Designing a minibinder for a Bacillales thioesterase

This site on a thioesterase from Bacillales poses a mixed chemical problem. A helix lined with glutamates and a glutamine lies beside a greasy patch of phenylalanine, proline, leucine and methionine, so a binder must cover nonpolar surface while finding partners for the polar groups it buries. All structures and outcomes here come from computational predictions assessed at the interface, not from measurements.

Target sequence: MHADELKEFRFYSLIKVRFAETDMNGHMSHVSPIIYMEQARAEFMEQLNIFTPEILMRERKTFVLASQSIDYKAQAYYNERLRIYLRVSRIGSSSLDMEYAIVNEETNLLCCNARSTVVFFDAKAQKSTPLPADLAERIEELEAKYATV

Starting binder, 68 residues: SSERDKIIAAMEEVIQDLAGDRPEVTAEAREAVRQGKWASVSRIVAENFGARAGRLVRQRFIEKVLEL

Co-folded model of the target and the binder:
């Protein structure tokens, strides 16, 4: 995947593949992208102000992963830098569908693409709960900060 | 506020428990907590101890905050 497939993405986080995150062949472990995506999602949700410690403490609301799939396209190696692109592809009443692209900065090749559905969840009531009504506006504002050069 | 102070104290406890013998890492992480950059803490830990350690820190934050 190259520039045309990436034009829908704005938000990303950066990571470098560490030795502990590789297998015996020096390849990035298949588990590592899942953890990288989790961290990127946490940063995204915090910047949108929909998952913070204050919200968790005060309202007992969190996100839970309902489903996820990952397609592995190219290998990455120890010490390579990756961009973990993330976007919201659909906003439901209580759920978000998200898409990811993990791109190697050195080669510009797609390592993985992925999809997830997360559900906004009331931890006390143990059931889904509505997302903020202004979420689409928050996403647009956040992504404007990541405009391409 | 008193609520923010409780959250900060809980998060600093997690940082101390998991990275307390690395003062430069804990100083950076504690500053991120004070700035309201909670996800940055797990990133700092991941950068110094690996992605699984960062994930553990994030899980421990959730647990501690839910106990408040």
């Amino acid at each position: 995947m190259h520039a045309d497939e990436l034009k829908e993405f704005r938000f990303y986080s950066l990571i470098k593949v560490r030795f502990a995150e590789t297998d015996m062949n020096g390849h990035m472990s298949h588990v590592s992208p899942i953890i990288y995506m989790e961290q990127a999602r946490a940063e995204f949700m915090e910047q949108l102000n929909i998952f913070t410690p204050e919200i968790l403490m005060r309202e007992r609301k969190t996100f839970v992963l309902a489903s996820q799939s990952i397609d592995y396209k190219a290998q990455a190696y120890y010490n390579e830098r990756l961009r973990i692109y993330l976007r919201v592809s659909r906003i439901g009443s209580s759920s978000l569908d998200m898409e990811y692209a993990i791109v190697n900065e050195e080669t510009n090749l797609l390592c993985c693409n992925a999809r997830s559905t997360v559900v906004f969840f009331d931890a006390k009531a143990q059931k889904s709960t509505p997302l903020p009504a202004d979420l689409a506006e928050r996403i647009e504002e956040l992504e404007a900060k990541y405009a391409t050069v | 506020s008193s609520e923010r102070d409780k959250i900060i104290a809980a998060m600093e406890e997690v940082i101390q428990d998991l990275a307390g013998d690395r003062p430069e890492v804990t100083a950076e992480a504690r500053e991120a907590v004070r700035q309201g950059k909670w996800a940055s803490v797990s990133r700092i830990v991941a950068e110094n101890f690996g992605a699984r350690a960062g994930r553990l820190v994030r899980q421990r934050f959730i647990e501690k905050v839910l106990e408040l």

At the outset, the binder's first helix rests against target P53, E54 and M57. Its third helix meets target Q39, E43 and E46, and its fourth stretches from target E21 to L56 and R60.

What does A32Y+E47D do to the starting design? The mutant ranks higher and becomes the running best, so both mutations are carried forward. Binder position 32 has no lasting target contact before or after, and D47 keeps the backbone hydrogen bond that E47 makes to target R18. Elsewhere, binder W38 gains a hydrogen bond to the backbone of target F51, while binder I62 loses contact with that residue. The contacts at the mutated positions do not explain the gain.

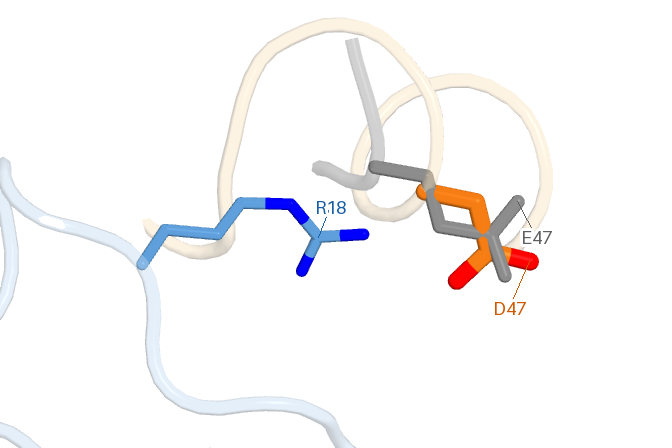
Binder E47D, with the old side chain in gray, the new one in orange and target R18 in blue. Only one of the repeated predictions is pictured each time, with dashes for its possible hydrogen bonds; a bond that most other predictions lack is treated as absent in the text.

How does S40H+R43Q fare? It ranks lower than the running best. Binder S40 hydrogen bonds to target E46, whereas H40 only grazes target Q39 and E43. Binder R43 forms a salt bridge with target E43 and hydrogen bonds to target S13 and the L14 backbone. The shorter, neutral glutamine hydrogen bonds to E43 but gives up the salt bridge and the links to the strand. Either mutation could be responsible.

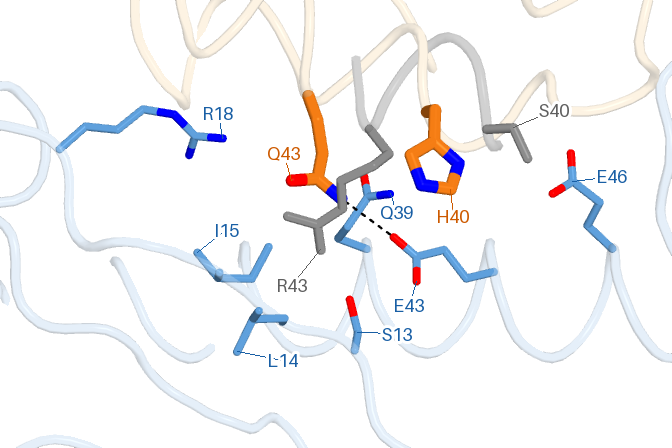
Binder S40H+R43Q with target S13, L14, Q39, E43 and E46.

What about R43Q+R52Q? This mutant underperforms badly in silico. Binder Q43 contacts target R18 and Q39, abandoning S13, L14 and E43. Binder Q52 rests on target I35, losing the arginine's hydrogen bond to the target A20 backbone. Removing positive charges near an acidic surface plausibly adds to the cost.

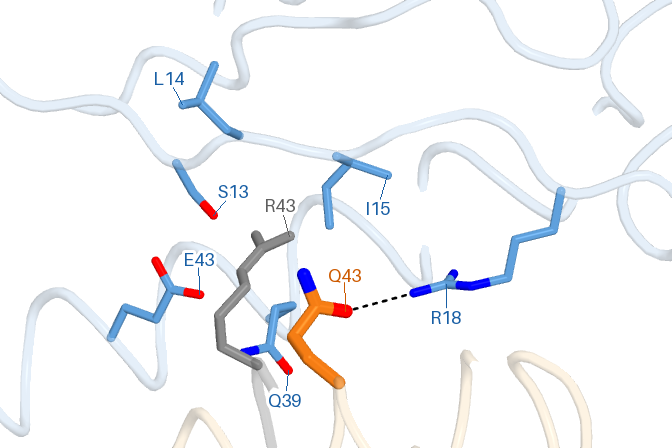
Binder R43Q with target S13, L14, R18, Q39 and E43.

Where does A39K+L66Y land? It ranks far lower. In the running best, binder A39 nestles against target A42, E43 and E46, and binder L66 lies on target L56. The mutant cannot be placed reliably on the target, so its contacts are unknown, and crowding by the larger side chains is only a guess.

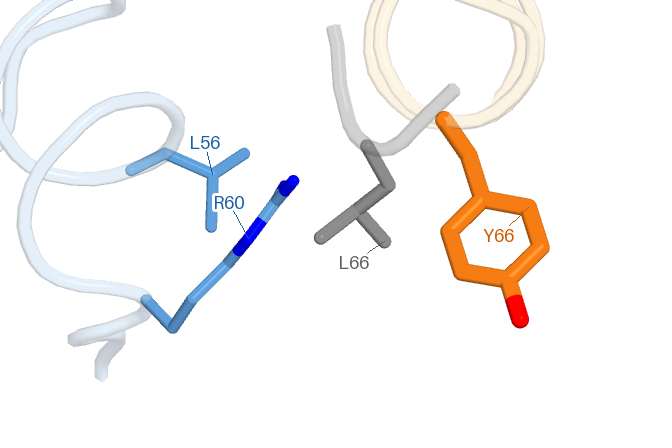
Binder L66Y, overlaid on the earlier design's pose, with target L56 and R60.

What follows from A51L+R52K? The design ranks lower. Binder A51 sits against target E21 and Y36, with a backbone hydrogen bond to E21. Leucine reaches further, to target S32 and I35, but that bond disappears. Binder K52 keeps the positive charge yet loses the bond to target A20. The extra packing apparently fails to repay the lost hydrogen bonds.

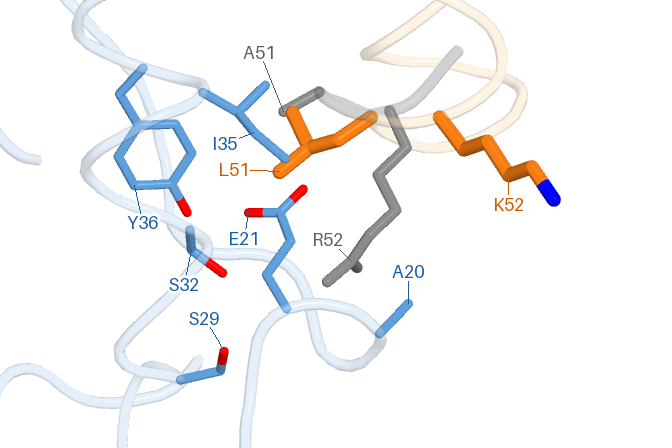
Binder A51L+R52K with target A20, E21, S32, I35 and Y36.

How does R52H+R58T compare? It ranks far below the running best. Binder R58 forms a salt bridge with target E38 and a hydrogen bond with target Q39. Threonine, probably too short to span the gap, holds neither. Binder H52 also exchanges the bond to target A20 for contact with I35, so the drop cannot be assigned to one position.

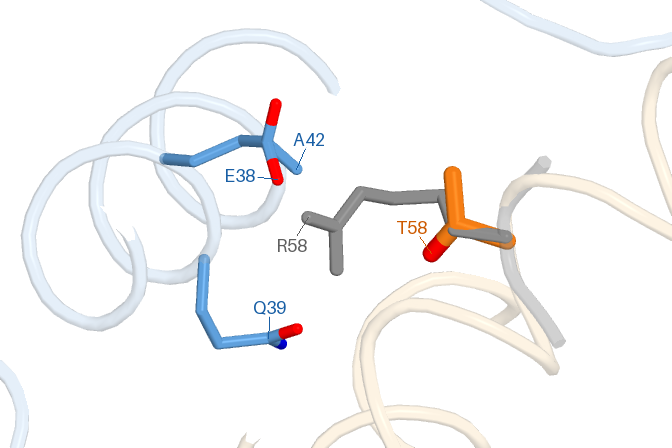
Binder R58T with target E38, Q39 and A42.

What happens with K6R+A46L? This mutant outperforms the running best in silico and replaces it, adding both mutations to A32Y+E47D. Binder A46 only brushes target R18, whereas leucine settles against target I15 and Q39. Binder R43, A51 and I62 also gain packing against target Q39, I35 and F51, respectively. Because binder R6 adds only a faint touch on target M57, leucine filling spare room is the likelier cause, though neither mutation is tested alone.

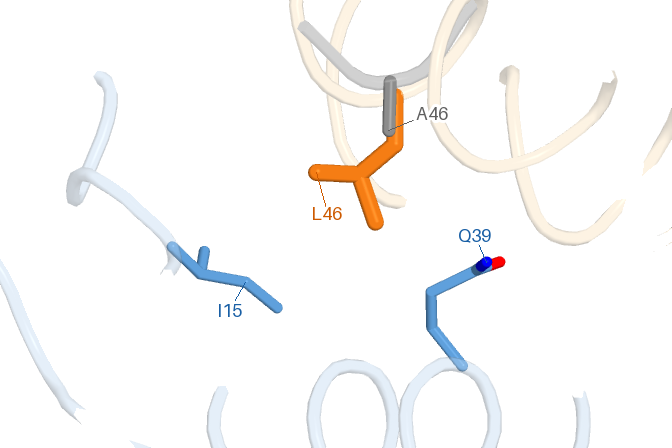
Binder A46L with target I15 and Q39.

What is the effect of R43K+L68Y? The mutant ranks lower. Binder K43 keeps the hydrogen bond to the target L14 backbone but loses the bond to S13 and the salt bridge with E43. This suggests that arginine's broad guanidinium group links partners that lysine's amine cannot reach at once. Binder Y68 lies on target M57, as leucine does.

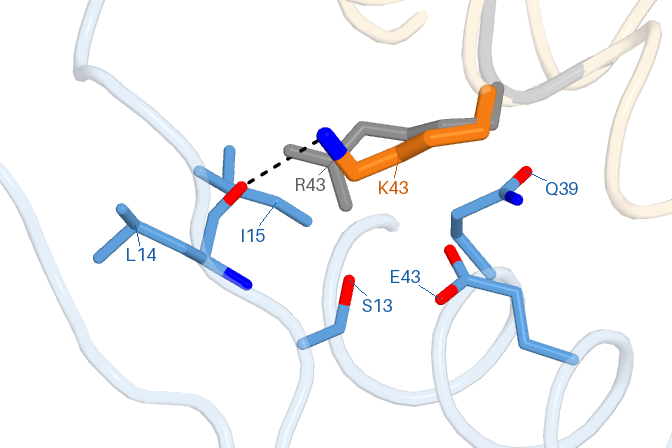
Binder R43K with target S13, L14, Q39 and E43.

And R43M+A51N? It underperforms in silico by a wide margin. Binder M43 lies against target I15 and Q39 but cannot supply arginine's hydrogen bonds or salt bridge. Binder N51 retains contact with target I35 while losing E21 and Y36. Polar anchors vanish at both positions, which may explain the size of the drop.

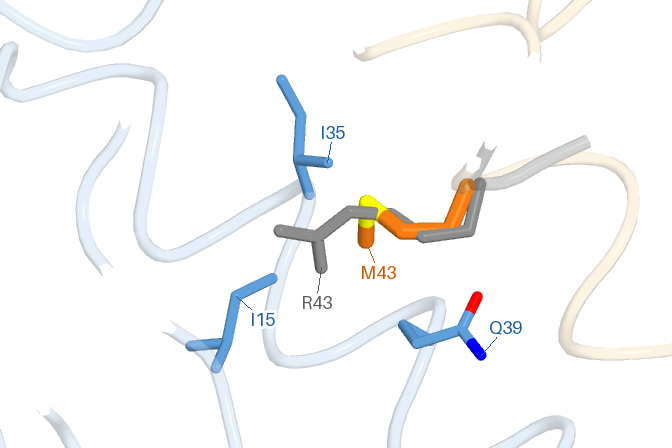
Binder R43M with target I15, I35 and Q39, the old binder overlaid on the new pose.

How does I7N+A51N turn out? It ranks far lower. Binder I7 covers target P53, E54 and M57, while the polar asparagine scarcely reaches M57, and the salt bridge from binder E3 to target R58 also goes. Here binder N51 keeps the backbone bond to target E21 and adds a side-chain bond. Lost nonpolar packing at position 7 is a reasonable suspect, although both mutants carrying A51N fare very poorly.

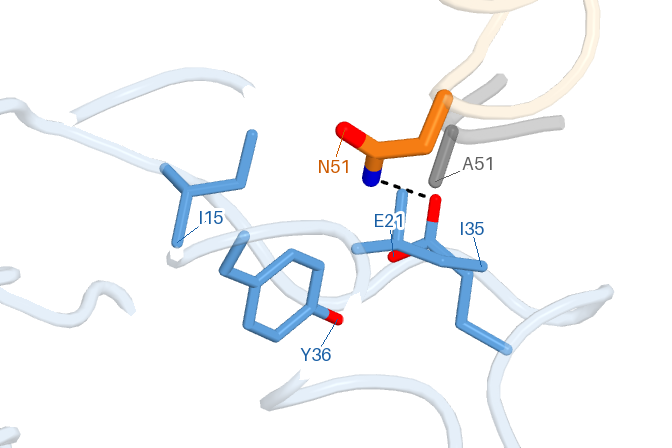
Binder A51N with target I15, E21, I35 and Y36.

What comes of A51G+L68F? The pair underperforms in silico. Binder G51 preserves the backbone bond to target E21 but, lacking a methyl group, loses the packing against target E21, I35 and Y36. Binder F68 maintains leucine's contact with target M57, so the missing methyl seems the more likely cause.

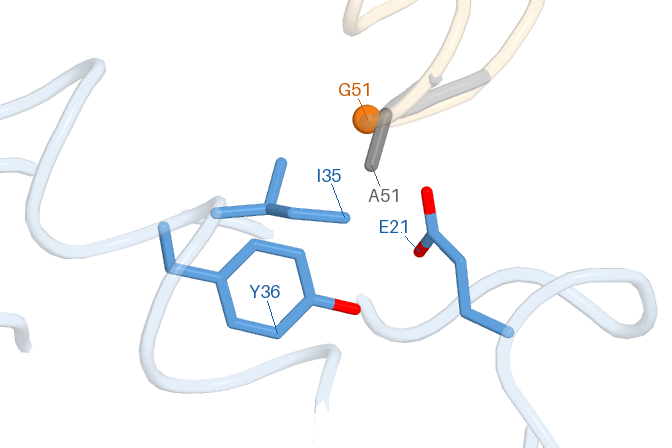
Binder A51G with target E21, I35 and Y36.

Where does R4H+A39M stand? It ranks lower than the running best. Binder R4 has a salt bridge with target E54, which histidine reduces to a glancing contact. Binder M39 keeps the backbone bonds to target Q39 and E46, but trades packing against E43 for F51. A longer side chain can evidently fit here in the model, and the lost salt bridge may carry some or all of the penalty.

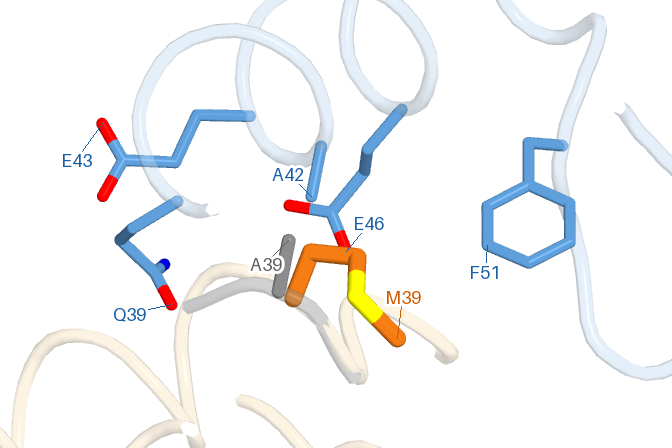
Binder A39M with target Q39, A42, E43, E46 and F51.

What does A51K+L66Q bring? A far lower rank, with no trustworthy placement on the target. A long, charged side chain replaces the binder alanine beside target I35 and Y36, and a polar one replaces the binder leucine on target L56. Both could disrupt nonpolar packing, but there are no dependable new contacts to check this against.

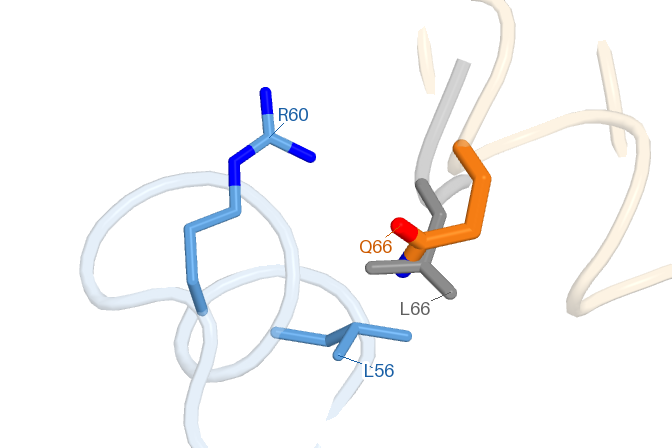
Binder L66Q, overlaid on the earlier design's pose, with target L56 and R60.

How does the design respond to F49D+G50D? It underperforms heavily in silico. Binder F49 and G50 only skim target R18, with G50 also near E21. Afterward, D49 has no persistent contact and D50 just grazes target A20. Such faint contacts explain little. The aspartates might disturb the binder's turn into its fourth helix, or be repelled by target E21.

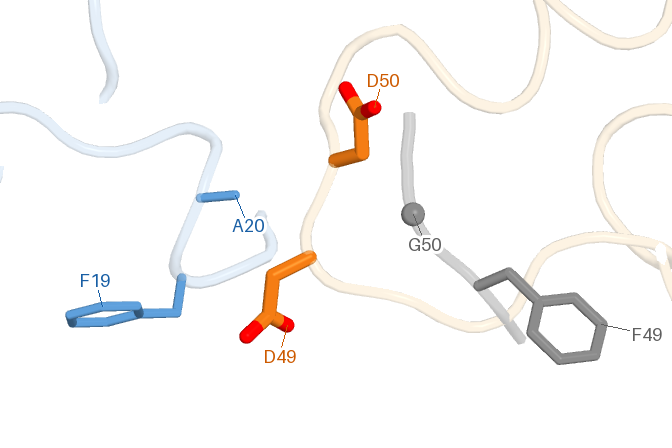
Binder F49D+G50D with target F19 and A20, the old binder overlaid on the new pose.

What is the result of E3Q+S42H? The mutant ranks far lower. Binder Q3 still touches target M57 but, being neutral, loses the salt bridge with target R58. Binder S42 hydrogen bonds to target Q39, which the bulkier histidine hardly contacts. Binder W38 also comes away from target F51, hinting at a wider shift in the fit.

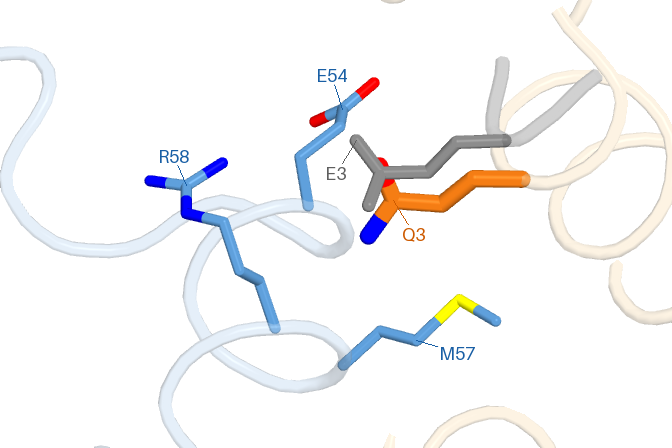
Binder E3Q with target E54, M57 and R58.

How does A39G+N48Y do? It ranks far below the running best. Binder G39 retains its backbone bonds but loses alanine's packing against target A42, E43 and E46, and neighbouring binder W38 loses its hydrogen bonds to target E46 and F51. Binder Y48 gives up only a faint contact with target R18. Glycine may leave a gap and loosen the start of the third helix, though its effect is not isolated.

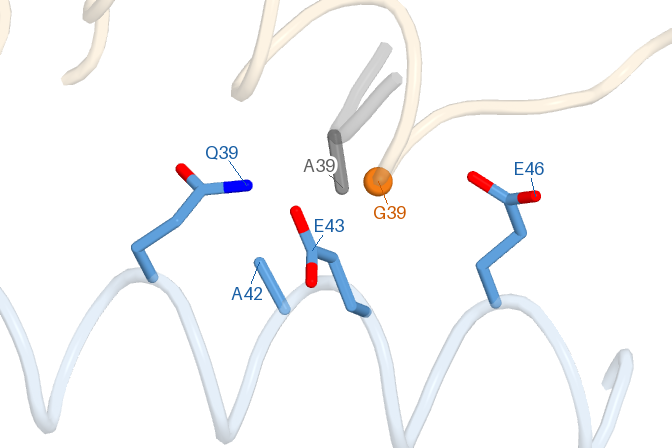
Binder A39G with target Q39, A42, E43 and E46.

Which design is best overall? The one carrying K6R+A32Y+A46L+E47D, which ranks far higher than the start and has a confidently predicted interface.

Final sequence: SSERDRIIAAMEEVIQDLAGDRPEVTAEAREYVRQGKWASVSRIVLDNFGARAGRLVRQRFIEKVLEL

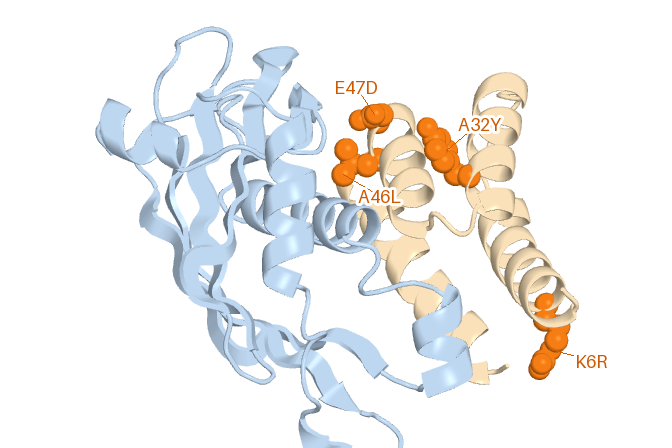
The final complex, with the target in pale blue, the binder in pale orange and side chains that differ from the start as orange spheres.

What, then, does this target want from a binder? The predictions favor long, positive side chains facing its glutamates: binder R43 at target E43 and the nearby strand, binder R55 and R58 at target E38, and binder R4 at target E54. Binder E3 supplies the opposite charge for target R58, while the small hydroxyl side chains of binder S40 and S42 suit target E46 and Q39.

They also favor nonpolar cover for the target patch from F51 to M57, provided by binder I7, W38, I62, V65, L66 and L68, along with a leucine at binder position 46 against target I15 and Q39. At binder positions 39 and 51, where the backbone itself bonds to the target, alanine appears to offer the best fit.

Since the mutations come in pairs, these individual preferences remain inferences. For predicted binding, the changes to avoid are replacing binder R43, even with lysine, enlarging either of those alanines or trimming it to glycine, removing salt bridges, putting polar side chains on the greasy patch, and placing aspartates at the turn into the binder's fourth helix.